# Side-chain preferences of a minibinder against a CENP-V/GFA domain

The target is a CENP-V/GFA domain-containing protein from the unclassified SAR116 cluster, and the sequence used may cover only one of its domains. The binding site spans strands, loops and short helices, mixing hydrophobic patches with polar and charged groups. The binder is a 70-residue helical miniprotein. All structures and binding effects described here are computed, and none has been measured.

Target sequence: MKHYTGGCHCGQVRYQTSAELRPIIICHCRDCMKIIGNSIAATSAPEAEVEITETSLKWYRSSEIAERGFCSHCGASLFYRPTGTGRLAITAGTLDDASGLSCVGQIYAVSHPGFSPLPEGLQHVDDLYHQNKQTSDDDSSRW

Starting binder sequence: SSSSSDEAVEELMKNFSKEELKFIVEDMFDFARERLASLARKGDGDGDEEEIEELEEMIEFILALMSYLS

Computed backbone of the complex, before any changes:
Amino acid sequence: MKHYTGGCHCGQVRYQTSAELRPIIICHCRDCMKIIGNSIAATSAPEAEVEITETSLKWYRSSEIAERGFCSHCGASLFYRPTGTGRLAITAGTLDDASGLSCVGQIYAVSHPGFSPLPEGLQHVDDLYHQNKQTSDDDSSRW
Amino acid sequence: SSSSSDEAVEELMKNFSKEELKFIVEDMFDFARERLASLARKGDGDGDEEEIEELEEMIEFILALMSYLS
Repeated sequence: MKHYTGGCHCGQVRYQTSAELRPIIICHCRDCMKIIGNSIAATSAPEAEVEITETSLKWYRSSEIAERGFCSHCGASLFYRPTGTGRLAITAGTLDDASGLSCVGQIYAVSHPGFSPLPEGLQHVDDLYHQNKQTSDDDSSRW
Repeated sequence: SSSSSDEAVEELMKNFSKEELKFIVEDMFDFARERLASLARKGDGDGDEEEIEELEEMIEFILALMSYLS
């Protein structure tokens, strides 16, 4: 049974969980870019199953529907908490040992500012949305 | 529309398990909603109308995928 631990750079925010962490997904959206300074690579677990021990954890309400957890001492971004989901996203780089996780996809690649190449060999899920939107106009039943 | 959505789902199922897809579309949903909320809070921003409309259409597509995967 896998047990995960992690935390910020200075050690003042630590977390642990025995929940199964989902595969890592990379998000290139503009809000992630502005908050992290890059894309976010994240996993998640049910929030109730993540134990947090901290002295410096703060929450930035980034929108009406989400909060971003960070260490106010060292600046590390650790968590994304979407309202009403019961799940807590965890930045993959703050895990002590991520060797049991794989990155399986990326989303919002079109929002990437272009300062680096996108990860190669990783499926772009939102590209299928754009393909679907363009091809739906060819449906003759809908003319 | 149905044929394009079926093809998109079929292609995704070749590369992802159903469980993986559920997590992927949930993340897409969360971040799209947050982007939309951010643009609405910015208020009367010039040129935001096209992005808002695109996000609303994308959210409809995501909801259809979530329903299929449920």

Initially, the binder's first helix lies against target V125 and L128, its second runs from target R22 past Y108 and Y80 to S63, and its third meets target Y129. Each step makes one or more replacements in the baseline, the best design up to that point, and is compared with it.

## The first helix and the adjoining loop

Step 1 makes the replacement L12Y, and predicted affinity stays about the same. The tyrosine packs against target V125 and L128, as the leucine does, and adds a hydrogen bond to the V125 backbone. Elsewhere, binder E54 loses its salt bridge to target K133. The baseline keeps leucine.

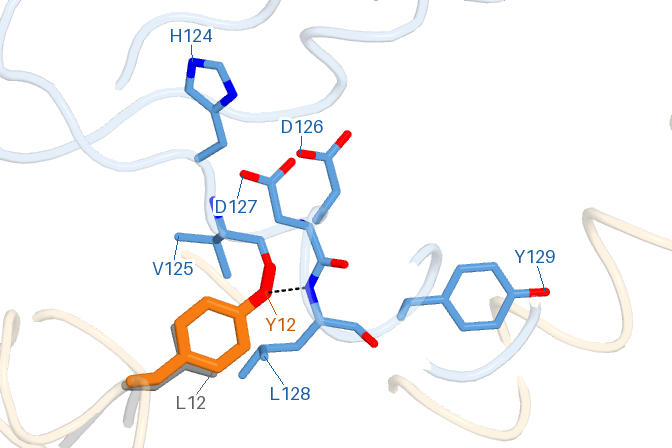
L12Y near target V125 and L128, with the old side chain in gray, the new one in orange and target residues in blue. These views use one predicted model apiece and draw its polar contacts as dashes; some don't hold up in repeat predictions, and the text doesn't count them.

In step 2, F16Y leaves the modelled interaction essentially unchanged. Either ring rests on target V104, Q123 and V125, and the new hydroxyl reaches the V104 backbone. A hydrogen bond at an exposed edge may do little more than replace one made with water. Phenylalanine stays.

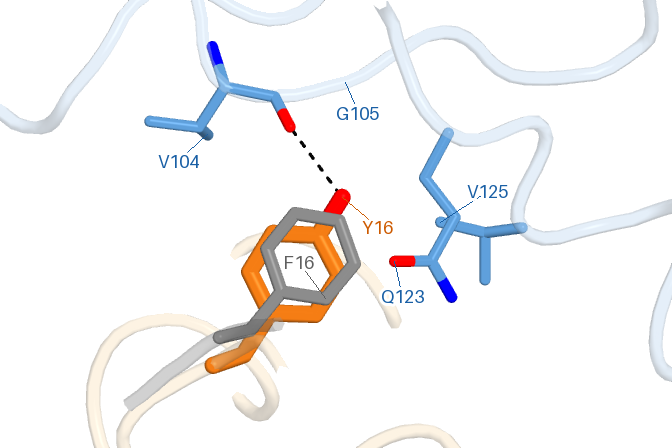
F16Y beside target V104, Q123 and V125.

## The second helix and the surface around target Y80

Step 3 combines S5N, F31M, A32S and R35N, with no appreciable effect on predicted affinity. Binder M31 retains the phenylalanine's contacts with target C27, Y80 and Y108 but not with C29 and C32. Binder N35 touches target C29, where the arginine lay against R30, and binder N5 makes no lasting contact. Binder S32 gains a hydrogen bond to target Y108 while M28 loses one. Gains and losses may cancel, and the set is not adopted.

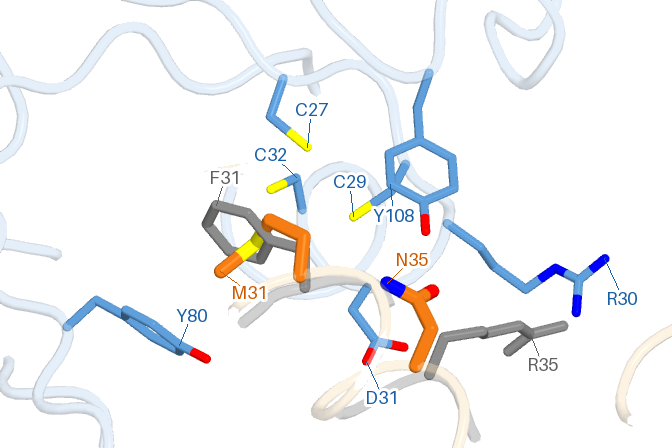
F31M and R35N among target C27, C29, R30, C32, Y80 and Y108.

The replacement in step 4, E34R, is predicted to destabilize the complex severely. The baseline glutamate hydrogen-bonds to target S62, S63 and Y80 and forms a salt bridge with R68. The variant cannot be placed reliably, so its contacts are unknown. A long cation probably fits poorly among hydroxyl groups and next to another arginine, and the baseline is unchanged.

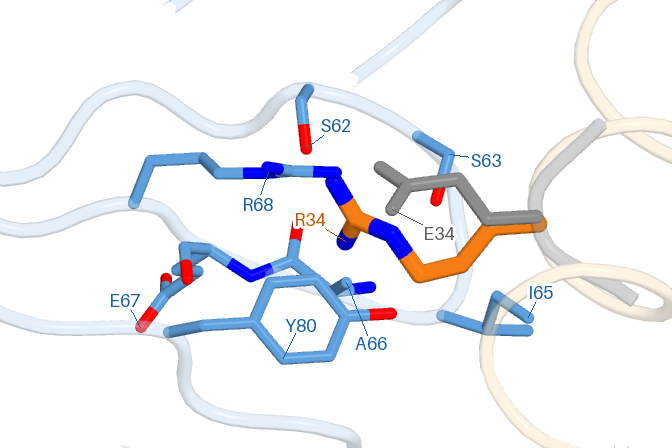
E34R laid onto the earlier design's pose, near target S62, S63, R68 and Y80.

Step 5 tries E34D, and the modelled interaction gets stronger. Aspartate gives up the hydrogen bond to target S62 but keeps those to S63 and Y80, along with the R68 salt bridge, and packs against I65, A66 and Y80. Binder E26 and D30 also form salt bridges with target R87. The shorter side chain may let the helix settle more favorably, despite bringing its charge near target D31. This design becomes the baseline.

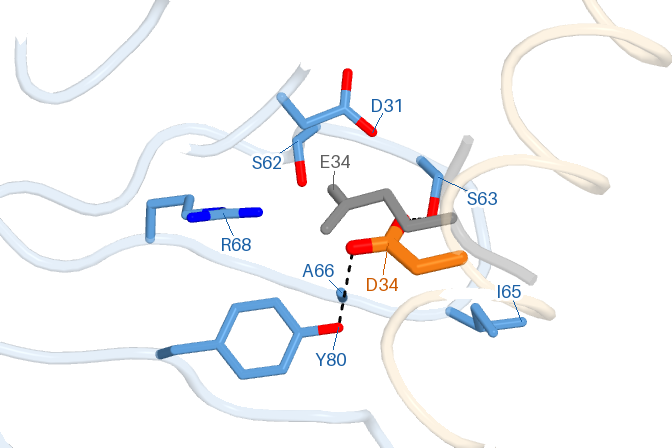
E34D with target D31, S63, A66, R68 and Y80.

## The binder's ends and the middle of the second helix

With S4M in step 6, predicted affinity hardly moves. Serine and methionine alike only graze target N132, so the larger hydrophobic group apparently finds nothing to bury itself against. Serine is retained.

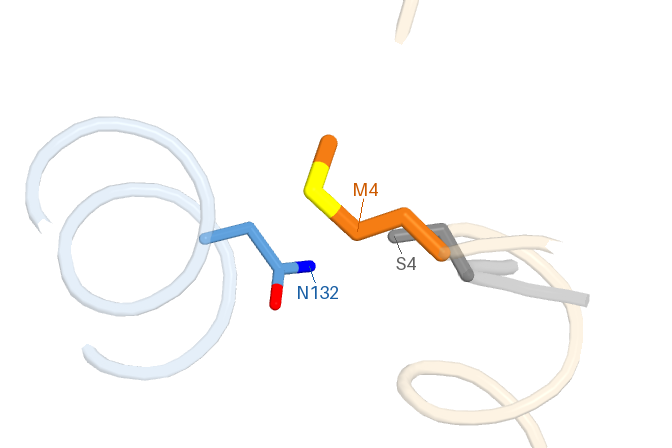
S4M near target N132.

Step 7 introduces F23W, F31H and R35K, which together are expected to enhance affinity. Binder W23 extends the ring's contact from target R22 and P23 to R87, although the salt bridges to R87 disappear. Binder H31 stays on target C27 and Y80 while leaving C29 and C32. Binder K35 preserves the arginine's salt bridge to target D31 without its close approach to the positively charged R30, and binder R33 gains a hydrogen bond to the target T83 backbone. Broader ring packing and reduced repulsion are both plausible causes, but cannot be separated. All three replacements enter the baseline.

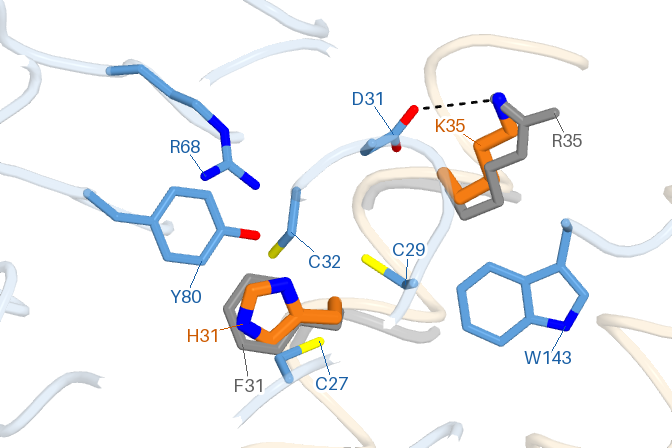
F31H and R35K near target C27, C29, D31, C32 and Y80.

## The patch around target I107 and Y108

In step 8, E20Y, M28T and F61I sharply decrease predicted affinity. No dependable pose emerges, so only the old contacts offer clues. Binder E20 lies on target V104 and F61 on Y129, while M28 spans I107, Y108, V125 and D126. A short, branched threonine would struggle to fill the methionine's space, though the other replacements may share the blame. None is kept.

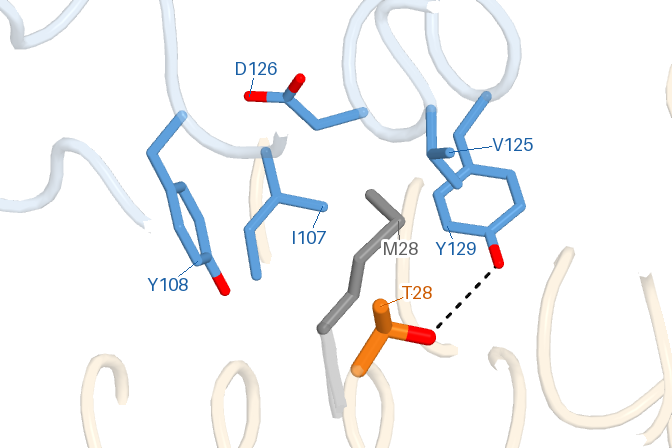
M28T near target I107, Y108, V125 and D126.

Step 9 applies D27K, H31G, D34T and F61G, and the modelled interaction gets much weaker, again without a trustworthy pose. The lysine reverses the charge that pairs with target R22. The glycines remove rings from target C27, Y80 and Y129 and tend to loosen helices, while threonine removes the carboxylate bonded to target S63 and Y80. Any of these could be costly, and the baseline stands.

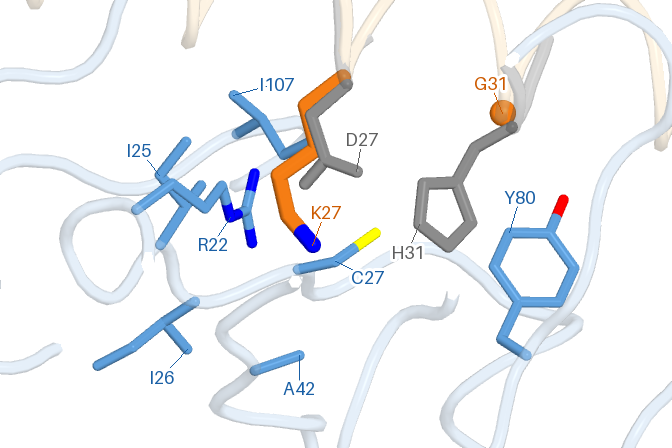
D27K and H31G laid onto the earlier design's pose, near target R22, I25, C27 and Y80.

## The flanking helices and the target's C-terminal region

Step 10 brings together S1G, A8I, N15R and M58H, and predicted affinity increases. Position 1 makes no stable contact with either side chain. Binder I8 packs on target N132, whereas alanine merely brushes L128. Binder R15 keeps the contact with target Q123 and adds packing on L128, a hydrogen bond to the H124 backbone and a salt bridge with D127. Binder H58 trades the methionine's contact with target Y129 for one with W143, and hydrogen-bonds to Y108 as well as packing on it. Binder I24 also gains contact with target G105 and I107. The benefit may be spread over both flanking helices, and all four replacements are carried forward.

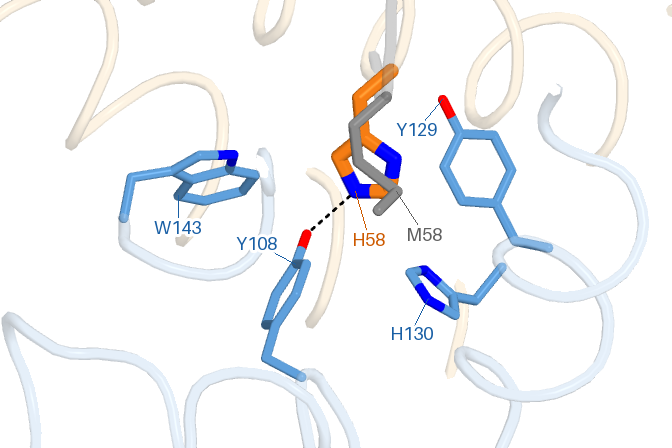
M58H among target Y108, Y129 and W143.

## Polar contacts along the second helix and the surrounding rim

The replacements of step 11, I8V, D27V, R33F and D34N, are expected to reduce affinity. Binder V8 only skims the target, and V27 keeps its packing but cannot form the salt bridge to target R22. Binder F33 still touches target I65 but lacks the hydrogen bond to T83. Binder N34 holds on to target S63 and loses Y80. The loss of several polar contacts probably matters, and the set is discarded.

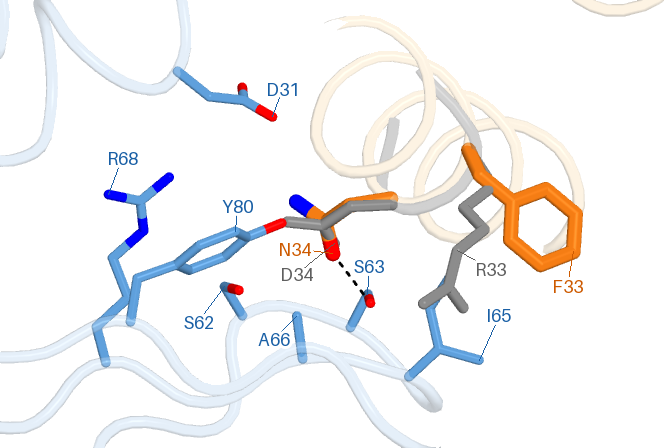
D34N and R33F near target S63, I65, A66 and Y80.

Step 12 tests M66Q, which is predicted to leave the complex about as stable as before. Neither side chain is in steady contact with the target, which likely explains the indifference. Methionine remains.

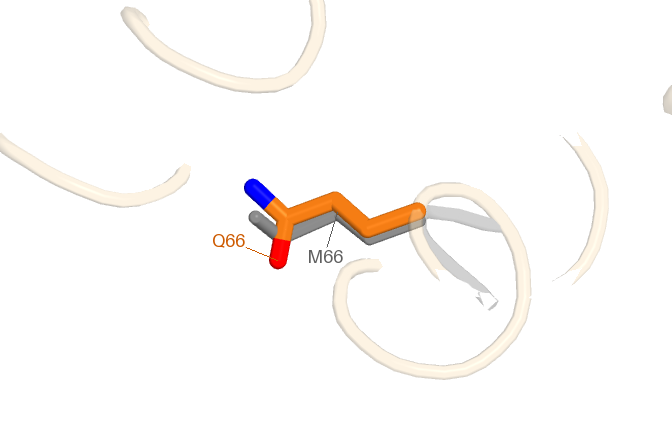
M66Q, with no target residue close enough to be drawn.

In step 13, L12Y, D34Q, L55Y and F61S make the modelled interaction weaker. Binder Y12 now hydrogen-bonds to target D127 and leaves V125. Binder Q34 bonds to target S62 in place of S63 and Y80. Binder Y55 loses the leucine's contact with target W143, and S61 exchanges packing on Y129 for a hydrogen bond to N132. Since L12Y alone was neutral on an earlier baseline, suspicion falls mainly on the other three. None is adopted.

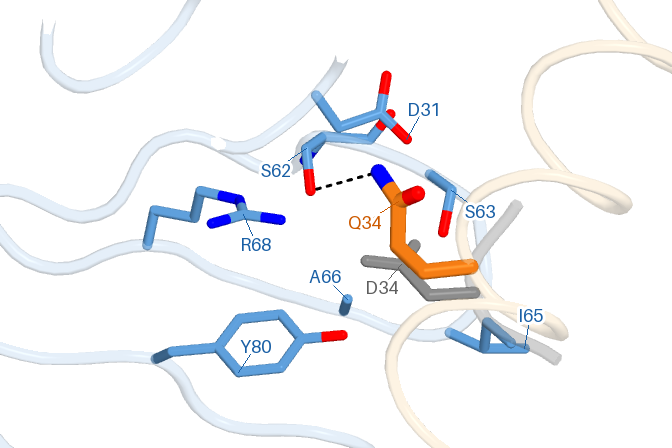
D34Q near target S62, S63, A66 and Y80.

Step 14 groups F16Y, R33E and K35Q and is predicted to destabilize the complex. Binder Y16 keeps its packing and bonds to the target Q123 backbone, but E33 loses the T83 hydrogen bond and Q35 loses the contacts with target D31 and W143. Binder R15 also slips away from target H124 and L128. F16Y was harmless in step 2, so removing the two basic side chains is the likelier cause. The baseline is unchanged.

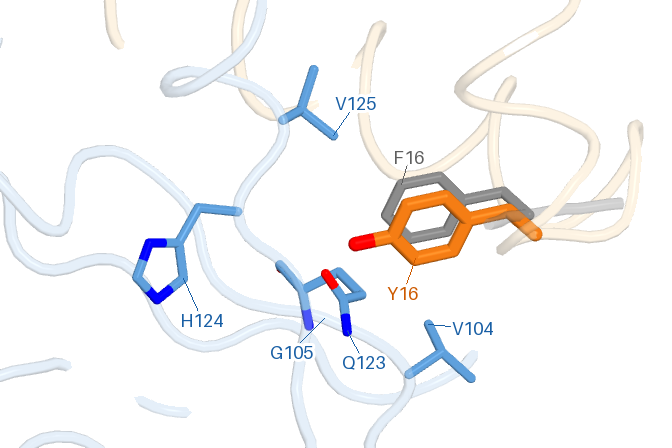
F16Y near target Q123, H124 and V125.

## Packing between the second and third helices and the target

For M28W, D30V and A32Y in step 15, predicted affinity decreases greatly. Binder W28 still touches target I107 and V125 but loses both the packing and the backbone hydrogen bond with Y108, against which binder Y32 now lies. Binder V30 packs on target Y80 and P82 without the former backbone hydrogen bond to Y80, and binder K35 loses its salt bridge. Two bulky rings a helical turn apart may crowd this surface. The set is dropped.

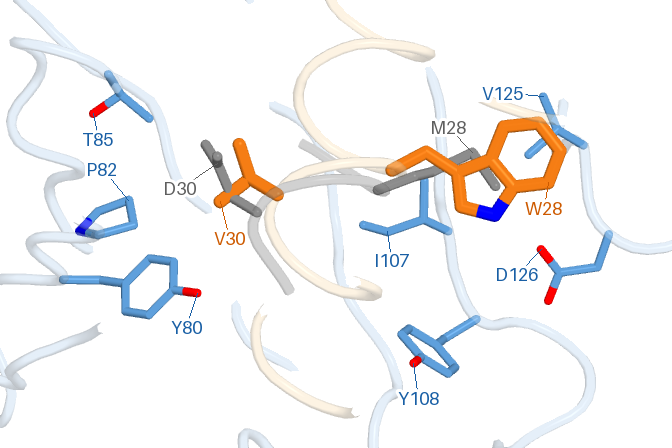
M28W and D30V near target Y80, P82, I107, Y108 and V125.

Step 16 makes D27E, M28Q, H31Q and H58L, a combination expected to reduce affinity. Binder E27 keeps the salt bridge to target R22 but leaves I25, and Q28 loses V125 while bonding to Y129. Binder Q31 adds contact with target Y108, whereas L58 gains Y129 and forfeits the hydrogen bond to Y108. Most contacts survive, so they explain the result only partly; burying a polar amide in place of methionine may contribute. The baseline stays.

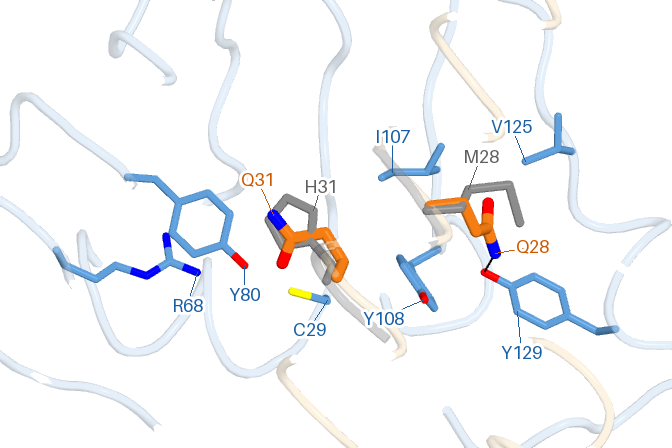
H31Q and M28Q near target Y80, I107, Y108, V125 and Y129.

Step 17 combines K35R, R41K and I62V, and the modelled interaction remains about as strong. Binder R35 matches the lysine's contacts with target D31 and W143 but again approaches R30, suggesting that this repulsion is modest or offset, perhaps by a new salt bridge between binder E51 and target R142. Positions 41 and 62 have little or no target contact. These replacements are not kept.

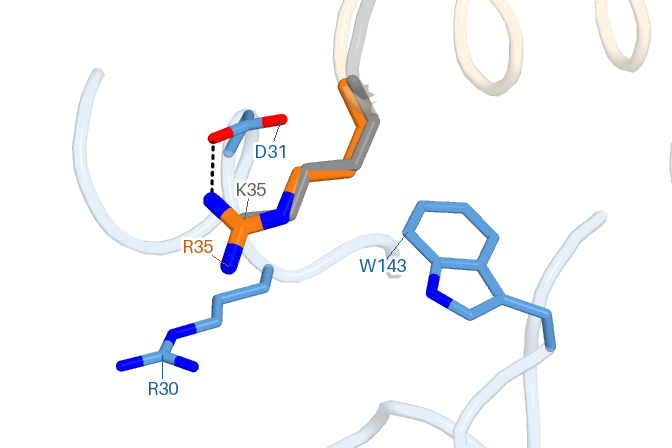
K35R with target R30, D31 and W143.

## The resulting interface

The best design is that of step 10, carrying S1G, A8I, N15R, F23W, F31H, E34D, R35K and M58H. Its modelled interaction is far stronger than that of the starting design, and its interface is predicted with confidence.

Final binder sequence: GSSSSDEIVEELMKRFSKEELKWIVEDMFDHARDKLASLARKGDGDGDEEEIEELEEHIEFILALMSYLS

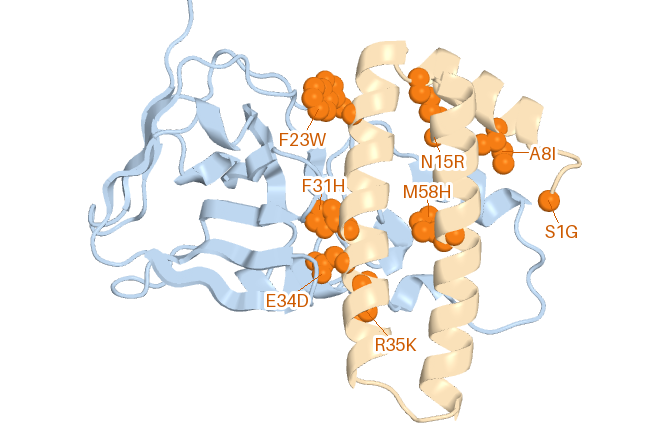
The whole final complex, with the target in pale blue, the binder in pale orange and side chains that differ from the start as orange spheres.

The predictions favor an interface built on the binder's second helix. The clearest preference, established by single replacements, is for a short acidic side chain at position 34, hydrogen-bonded to target S63 and Y80. Glutamate does less well and arginine far worse, while neutral substitutes appear only in weaker combinations.

The other favored features rest largely on grouped replacements and are less certain. They are a flexible hydrophobe at 28 against target I107, Y108 and V125, aspartate at 27 facing target R22, tryptophan at 23 and histidine at 31. Arginine at 33 reaches the target T83 backbone, and lysine or arginine at 35 pairs with target D31. On the flanks, the models favor isoleucine at 8, arginine at 15 beside target D127, histidine at 58 against target Y108 and W143, and phenylalanine at 61 on target Y129.

The predictions argue against a positive charge at 34 and, more tentatively, against removing the charges at 27 and 33, putting short, bulky or polar groups at 28, or shrinking 61. Extra hydroxyls at 12 and 16, and the replacements tried at peripheral positions 4 and 66, bring no predicted gain.